Side-chain recognition between a nanobody and a BrnT family toxin

The target, a BrnT family toxin from Spirochaetota: MGRTIVSVDGCFEWDEEKAIANQKKHGIAFEKVLPVLLDPRKLEFHDAMHSDYEEWYITIGNASQRTVLLVIVCSTERDGRTRLISARLASRIEEGIYYGK

The starting binder, a nanobody (VHH) of 122 residues: EVQLVESGGRLVRTGGSLRLSCAASGRTDNIWLMGWFRQAPGKEREVVAAIYVSTGRTWHADFVKGRFTISRDNAKNTVYLQMNSLKPEDTAVYYCAAEDVDEDPDTVKEYWGQGTQVTVSS

The predicted pose of the binder on its target:
Amino acid sequence: MGRTIVSVDGCFEWDEEKAIANQKKHGIAFEKVLPVLLDPRKLEFHDAMHSDYEEWYITIGNASQRTVLLVIVCSTERDGRTRLISARLASRIEEGIYYGK
Amino acid sequence: EVQLVESGGRLVRTGGSLRLSCAASGRTDNIWLMGWFRQAPGKEREVVAAIYVSTGRTWHADFVKGRFTISRDNAKNTVYLQMNSLKPEDTAVYYCAAEDVDEDPDTVKEYWGQGTQVTVSS
Repeated sequence: MGRTIVSVDGCFEWDEEKAIANQKKHGIAFEKVLPVLLDPRKLEFHDAMHSDYEEWYITIGNASQRTVLLVIVCSTERDGRTRLISARLASRIEEGIYYGK
Repeated sequence: EVQLVESGGRLVRTGGSLRLSCAASGRTDNIWLMGWFRQAPGKEREVVAAIYVSTGRTWHADFVKGRFTISRDNAKNTVYLQMNSLKPEDTAVYYCAAEDVDEDPDTVKEYWGQGTQVTVSS
């Protein structure tokens, strides 16, 4: 368990050790994921299976304005901030849904 | 592991209706997303409709414009695609797909059925 990092705008947070592990495993820095959460075309699904004491959401969206990025962001909402749990490139199914193809 | 079995594809006339079924079996507890895709000869596979299993929230591609409706029967672990006002352009192999996501979403497994042929004659 590492310390909590808060984004510059104060709206997002994450565990430092999880961010390091995510970058090692998937090559994705959590700072680069924040655009997904602001993507006006994002798709967001509530994950009731993991939402015992936290509201978990799975988000499919674009993290880059110039390229197709298909990042699943698992987020939890606590005390008015969104917490990043993990992020990866979207699967073919998820990409298909995001673009409507 | 999850197995998906589609059924219901057949030859129908333009303007007709058809319902496709996809039965899921095996370890279905972590499936969070199911959907229908199609692939016409010489074309890329494209998403038709999807459903988020826990809430029943659905999505449909624009090209089906309320002609197709995805639904789910929780008691049977079966997803349906109701297809109305069929057109020759809907001729394709239709595939059921499912995705499970474990506690850490970096492990995603995709499952695909074998496909069922829908042919719409003029």

The site spans a strand surface bearing target F45, I58 and R88, a helix bearing R92, I93, E94 and I97, and another helix bearing K25 and H26. The nanobody meets it with all three CDR loops and part of its framework. Numbering is sequential along each chain and follows no antibody scheme. All structures and binding effects described here are computed, not observed. Each mutant is made from, and compared with, the best design so far, called the parent.

Set against the starting design, the P105Y mutant is predicted to bind more tightly. In CDR3, proline rests against target I72. Tyrosine keeps the backbone hydrogen bond to target R88, lies against D47, I58 and C74, and adds a hydrogen bond to D47. A large ring with a polar tip seems well suited to this partly nonpolar, partly acidic patch. The mutant becomes the parent.

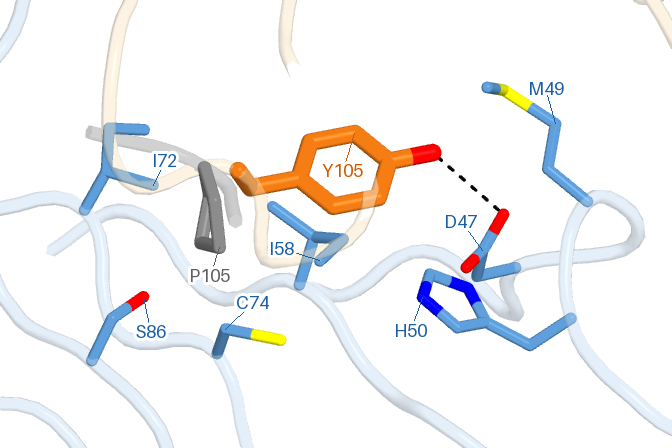
P105Y near target D47, I58, I72 and C74, with the old side chain gray, the new one orange and target residues blue. Dashes in these pictures mark polar contacts in a single prediction; a bond that most other predictions lack is treated as absent in the text.

Should the binder carry E99Y, its affinity is expected to fall sharply. The CDR3 glutamate hydrogen-bonds to target S91, despite lying near the like charge of E94. Tyrosine reaches the backbone of target I93, but the bonds to S91 from both this position and binder E110 disappear, as does the contact of binder A97 with I93. The ring probably crowds its neighbours.

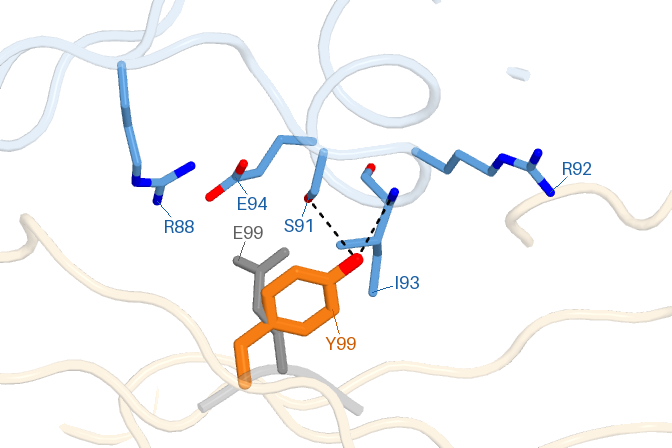
E99Y beside target S91, I93 and E94.

After D104M, the modelled interface is about as stable as before. This CDR3 substitution gives up a salt bridge to target K18 and adds contact with W56, keeping I85 and the backbone bond to S86. Binder E110 also loses its salt bridge to target R92. Nonpolar contact may offset the lost charge pairing, and the parent is retained.

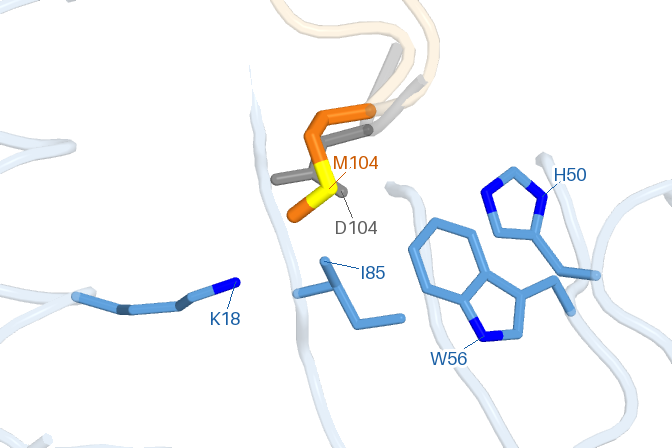
D104M among target K18, W56 and I85.

With V101L, binding drops in the prediction. Valine and leucine at this CDR3 position both only graze target R88, so the contacts do not explain the loss.

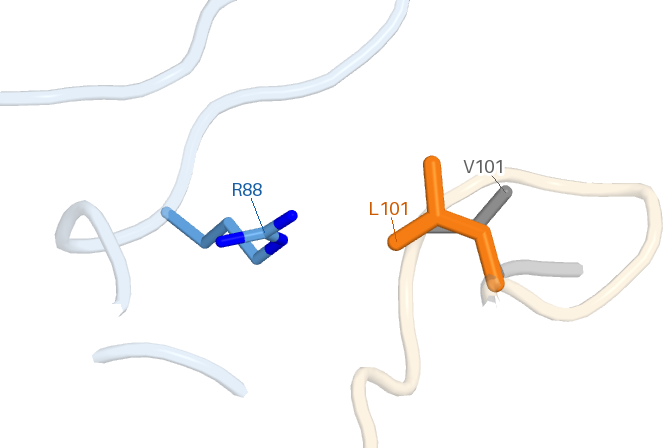
V101L next to target R88.

The L33Q mutant shows a loss of predicted affinity. Leucine in CDR1 lies across target I93 and I97, whereas glutamine touches only I93. Binder V47 also loses target I97, and binder E110 loses its packing with I93 and salt bridge to R92. A polar amide is probably a poor partner for this hydrophobic helix face.

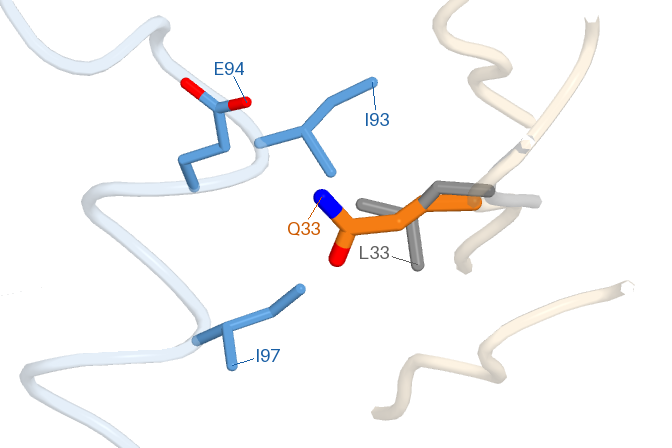
L33Q facing target I93, E94 and I97.

As for Y52T/E110P, computed binding stays about where it was. Threonine in CDR2 still touches target F45. Proline in CDR3 gives up all of the glutamate's contacts with target S91, R92 and I93, including hydrogen bonds and a salt bridge. That network may be worth less than it looks, or the substitutions may offset each other. Neither is kept.

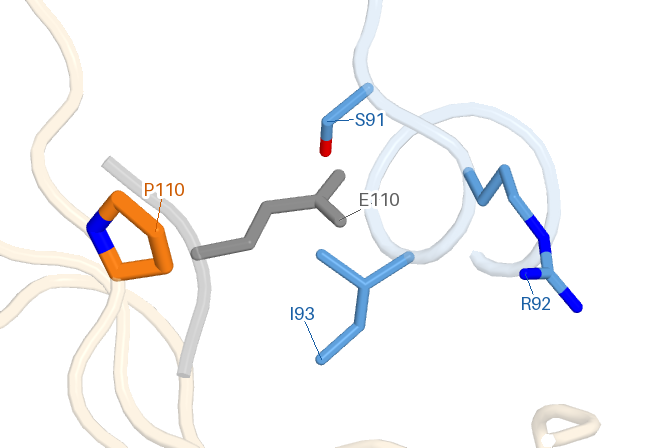
E110P beside target S91, R92 and I93.

Compared with the parent, S54D/D106L is predicted to bind more weakly. The new aspartate in CDR2 picks up target M49. In CDR3, leucine stays against target H26 and S86 but loses the salt bridge to K25 and the hydrogen bonds to H26. Those polar losses are a plausible cause, although the substitutions are not tested separately.

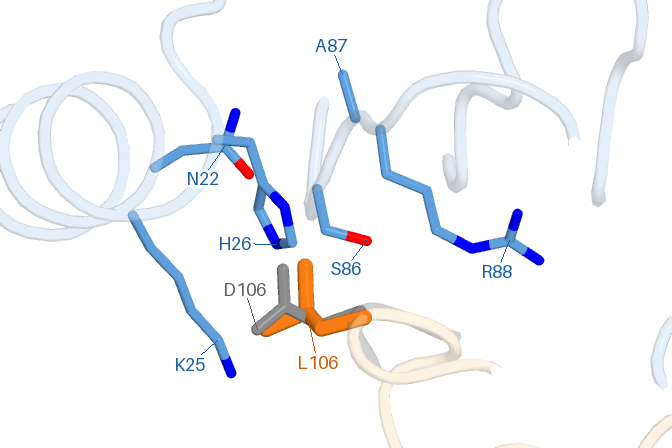
D106L near target K25, H26 and S86.

If the binder carries A50M/Y52L/D106S, its predicted affinity rises. In CDR2, methionine extends to target I93 as well as I97, while leucine lets go of F45. Serine in CDR3 hydrogen-bonds to target K25 and H26, preserving polar contact without the salt bridge. Binder W32 and E99 gain packing, and binder E110 loses its salt bridge. No single substitution can be credited, and all three pass into the new parent.

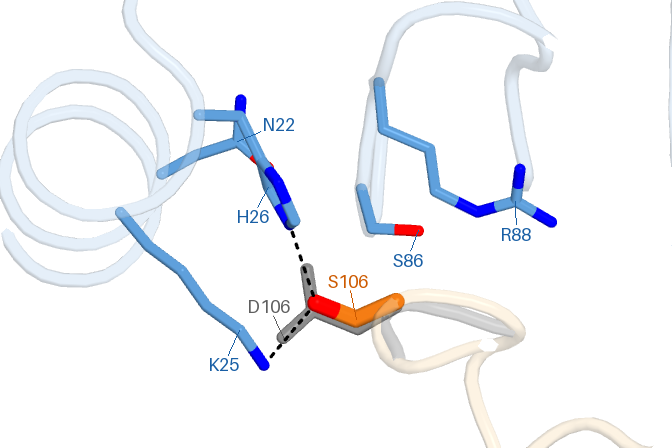
D106S near target N22, K25 and H26.

The interface after W59T/Y105T/S106V is predicted to be far less stable. In the parent, W59 of CDR2 covers target I97, G100 and K101, binder Y105 sits on the strand surface, and binder S106 bonds to target K25 and H26. The mutant cannot be placed reliably on the target, so its contacts are unknown. Removing two aromatic side chains and altering a polar anchor may simply cost too much at once.

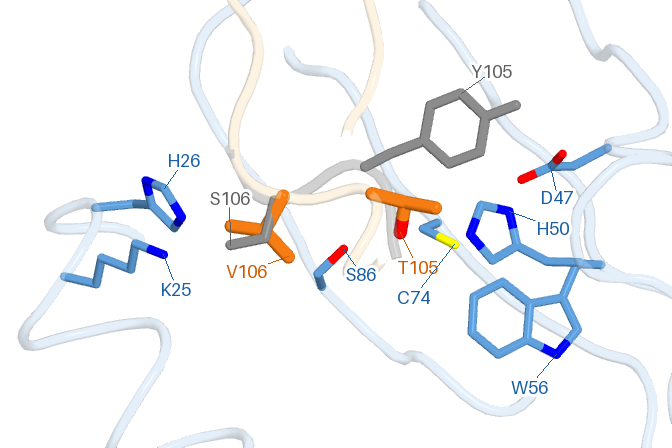
Y105T and S106V with target K25, H26, D47 and C74.

On substituting W32Y/L52Y, modelled binding drops. In CDR1, tyrosine trades the tryptophan's packing against target I58 and E94 for a hydrogen bond to E94. Binder Y52 regains target F45, but binder L33 and E99 lose target I93, and binder W59 loses target I97. The looser fit on the helix may outweigh the gains.

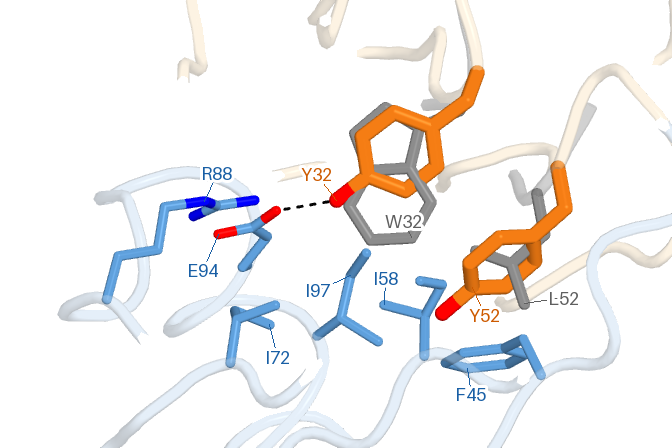
W32Y and L52Y with target F45, I58, E94 and I97.

S106R gives a predicted loss of affinity. Serine hydrogen-bonds to target K25 and H26, while arginine makes none of these bonds and instead leans on S86. A long, positively charged side chain is probably ill suited to a place beside a lysine.

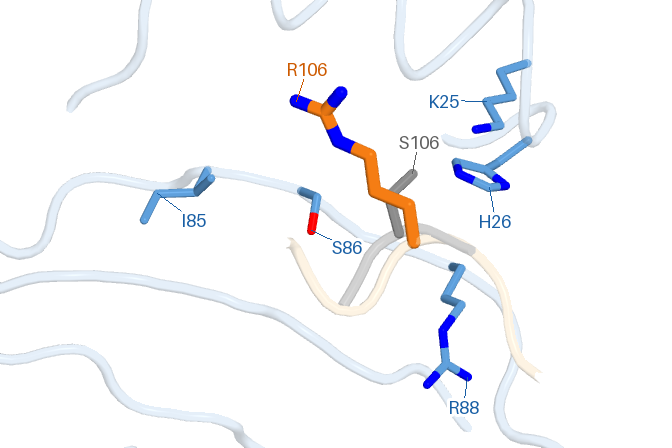
S106R near target K25, H26 and S86.

In the case of L52Y/R57E/Y105Q, computed binding gets worse. Neither new CDR2 residue holds a steady contact, and binder R57 only brushes target L43 in the parent. Glutamine keeps target I58 and C74 and adds a hydrogen bond to R88, but it loses D47. Binder L33 and E99 also slip off target I93. Either loss could contribute.

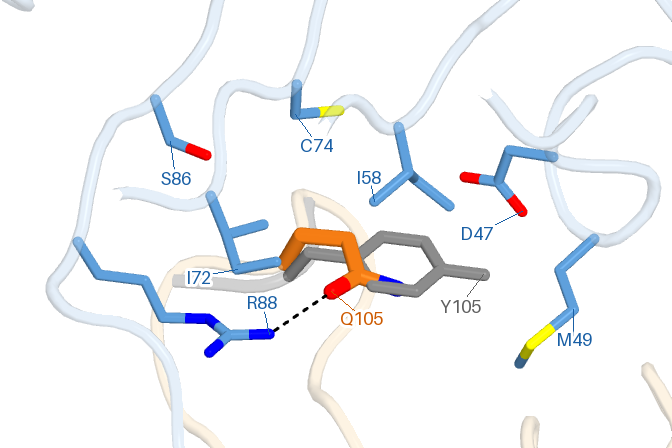
Y105Q among target D47, I58, C74 and R88.

W32Y alone, set against the parent, is predicted to bind about equally well. Tyrosine exchanges target I58 for F45 and both touches and hydrogen-bonds to E94, while binder W59 gains target L43. Either aromatic residue appears to serve, which suggests that the loss with W32Y/L52Y comes from L52Y or from the pairing. The parent keeps W32.

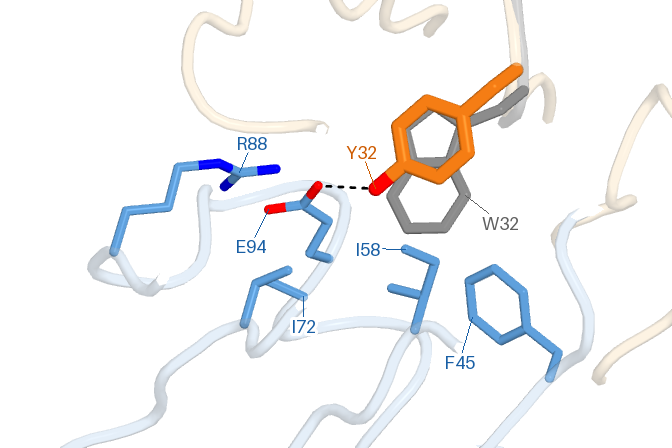
W32Y beside target F45, I58 and E94.

Should the binder carry L52R/E99D, its affinity is expected to rise. Where leucine has no lasting contact, arginine lies along target F45 and hydrogen-bonds to the backbone of H46. Aspartate keeps the glutamate's contacts, including the bond to target S91 and the proximity to E94. Binder W32 gains a hydrogen bond to target E94, and binder V108 reaches target S91. The arginine's reach is an attractive explanation, but the shorter acid may also help. Both are carried forward.

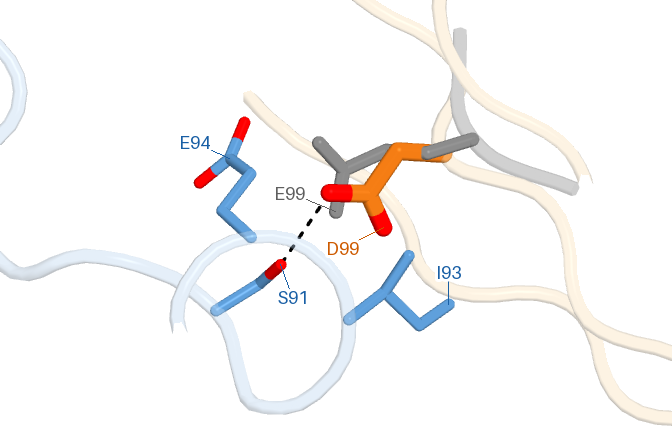
E99D beside target S91, I93 and E94.

After L33I/V108W, the modelled interface is less stable. Isoleucine adds target I93 to E94 and I97, and tryptophan in CDR3 touches target R88 and S91, as valine does. Binder E110 gains hydrogen bonds, but binder M50, T107 and W112 lose contacts with target I93, K25 and R92, respectively. The altered shapes may displace their neighbours.

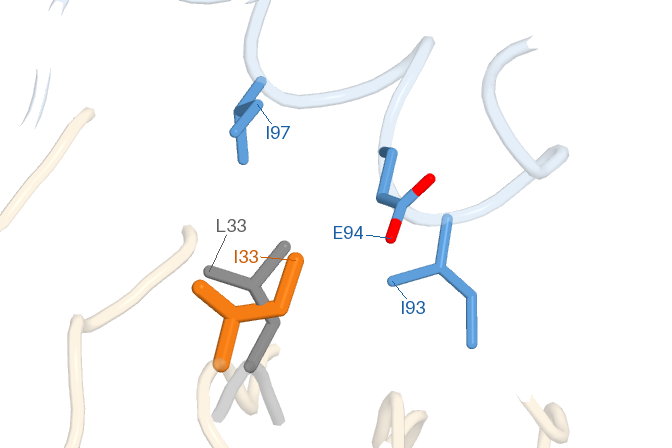
L33I facing target I93, E94 and I97.

With M50A, binding rises in the prediction. Methionine presses against target I93 and I97, which alanine scarcely reaches, and binder D99, V108 and E110 also shed contacts. These losses do not explain the gain, though relief of crowding is possible. The result hints that A50M is not the helpful part of A50M/Y52L/D106S, although the background has since changed. Alanine returns in the new parent.

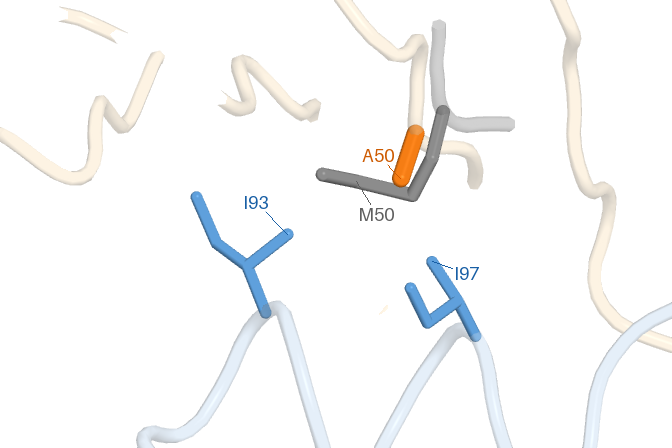
M50A opposite target I93 and I97.

E103A/Y105G/S106D brings a large loss of predicted affinity. All three substitutions lie in CDR3. Alanine loses the hydrogen bond to target H50, and glycine keeps the backbone bond to R88 but vacates D47, I58 and C74. Aspartate restores the salt bridge to target K25, evidently without compensating. The missing ring and a more flexible loop are likely contributors.

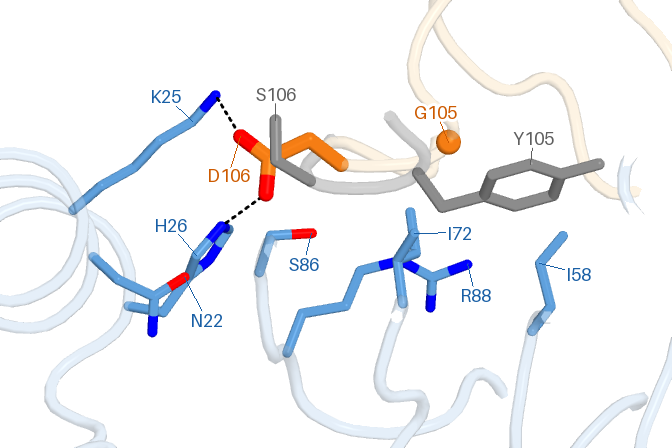
S106D and Y105G with target K25, H26, I58 and R88.

When it comes to G35T/W59L/A97M, computed binding gets much worse. Leucine touches only target G96, where tryptophan spans F45, I97 and K101. Threonine in CDR1 gains target I93, but methionine in CDR3 makes less contact with it than alanine does, and binder W32 and L33 lose packing on the helix. Lost aromatic surface and added bulk near target I93 may both matter.

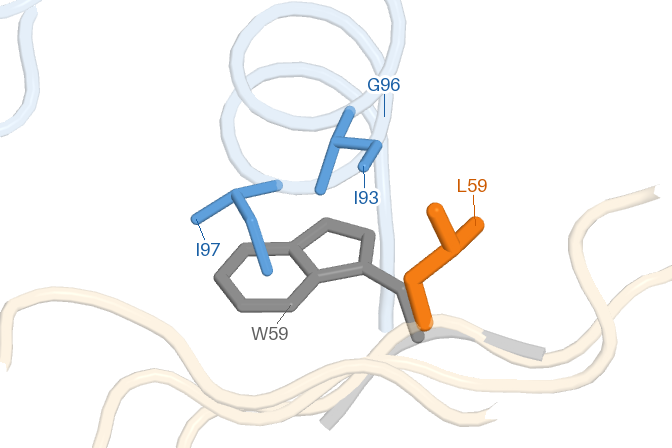
W59L near target I93, G96 and I97, with the old binder laid onto the new pose.

Relative to the parent, L33A/R52Y/S106G is predicted to bind far more weakly. Alanine gives up nearly all of the leucine's contact with target I93, E94 and I97. Tyrosine touches target F45 and I97 but lacks the bond to H46, while glycine retains the backbone bond to H26. Binder W59 loses target F45, and binder H60 loses its backbone pairing with target K101. The damage seems to be spread across the site.

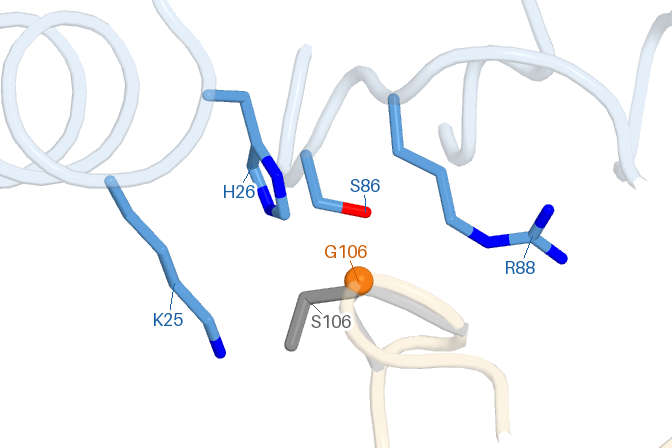
S106G near target K25, H26 and S86.

The best design overall is the parent established by M50A. It differs from the start by Y52R/E99D/P105Y/D106S and is predicted to bind far more tightly.

Its sequence is: EVQLVESGGRLVRTGGSLRLSCAASGRTDNIWLMGWFRQAPGKEREVVAAIRVSTGRTWHADFVKGRFTISRDNAKNTVYLQMNSLKPEDTAVYYCAADDVDEDYSTVKEYWGQGTQVTVSS

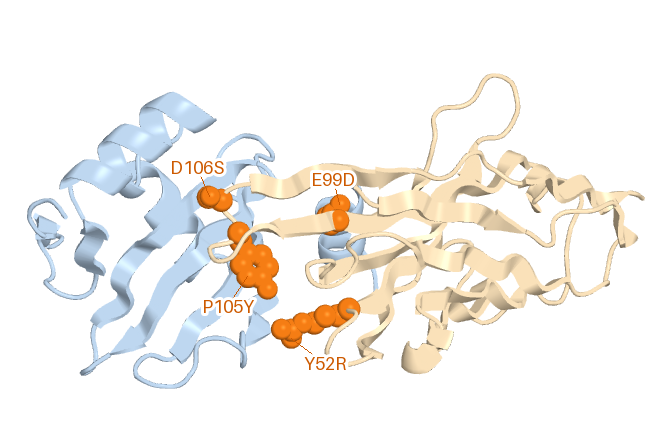
The whole final complex, with the target pale blue, the binder pale orange and the side chains that differ from the start as orange spheres.

On the target's strand surface, the predictions favor tyrosine at binder position 105, covering target I58 and C74 and reaching D47. This gain is shown by a single substitution, and every combination that removes the ring fares worse. Nearby, binder position 32 accepts tryptophan or tyrosine. Arginine at binder position 52, reaching target F45 and H46, is favored together with aspartate at 99, which bonds to target S91.

Against the helix bearing target I93 and I97, the predictions favor hydrophobic side chains of the appropriate size: leucine at binder position 33, alanine at 50 and, on the evidence of combined substitutions only, tryptophan at 59. Beside target K25 and H26, they favor a small hydrogen-bonding residue such as serine at binder position 106. The binder substitutions to avoid are glutamine at 33, a bulky ring at 99, leucine at 101 and arginine at 106. Overall, the computed preference is for aromatic cover on the strands, close but uncrowded packing on the helix, and short polar side chains at the hydrogen-bonding sites.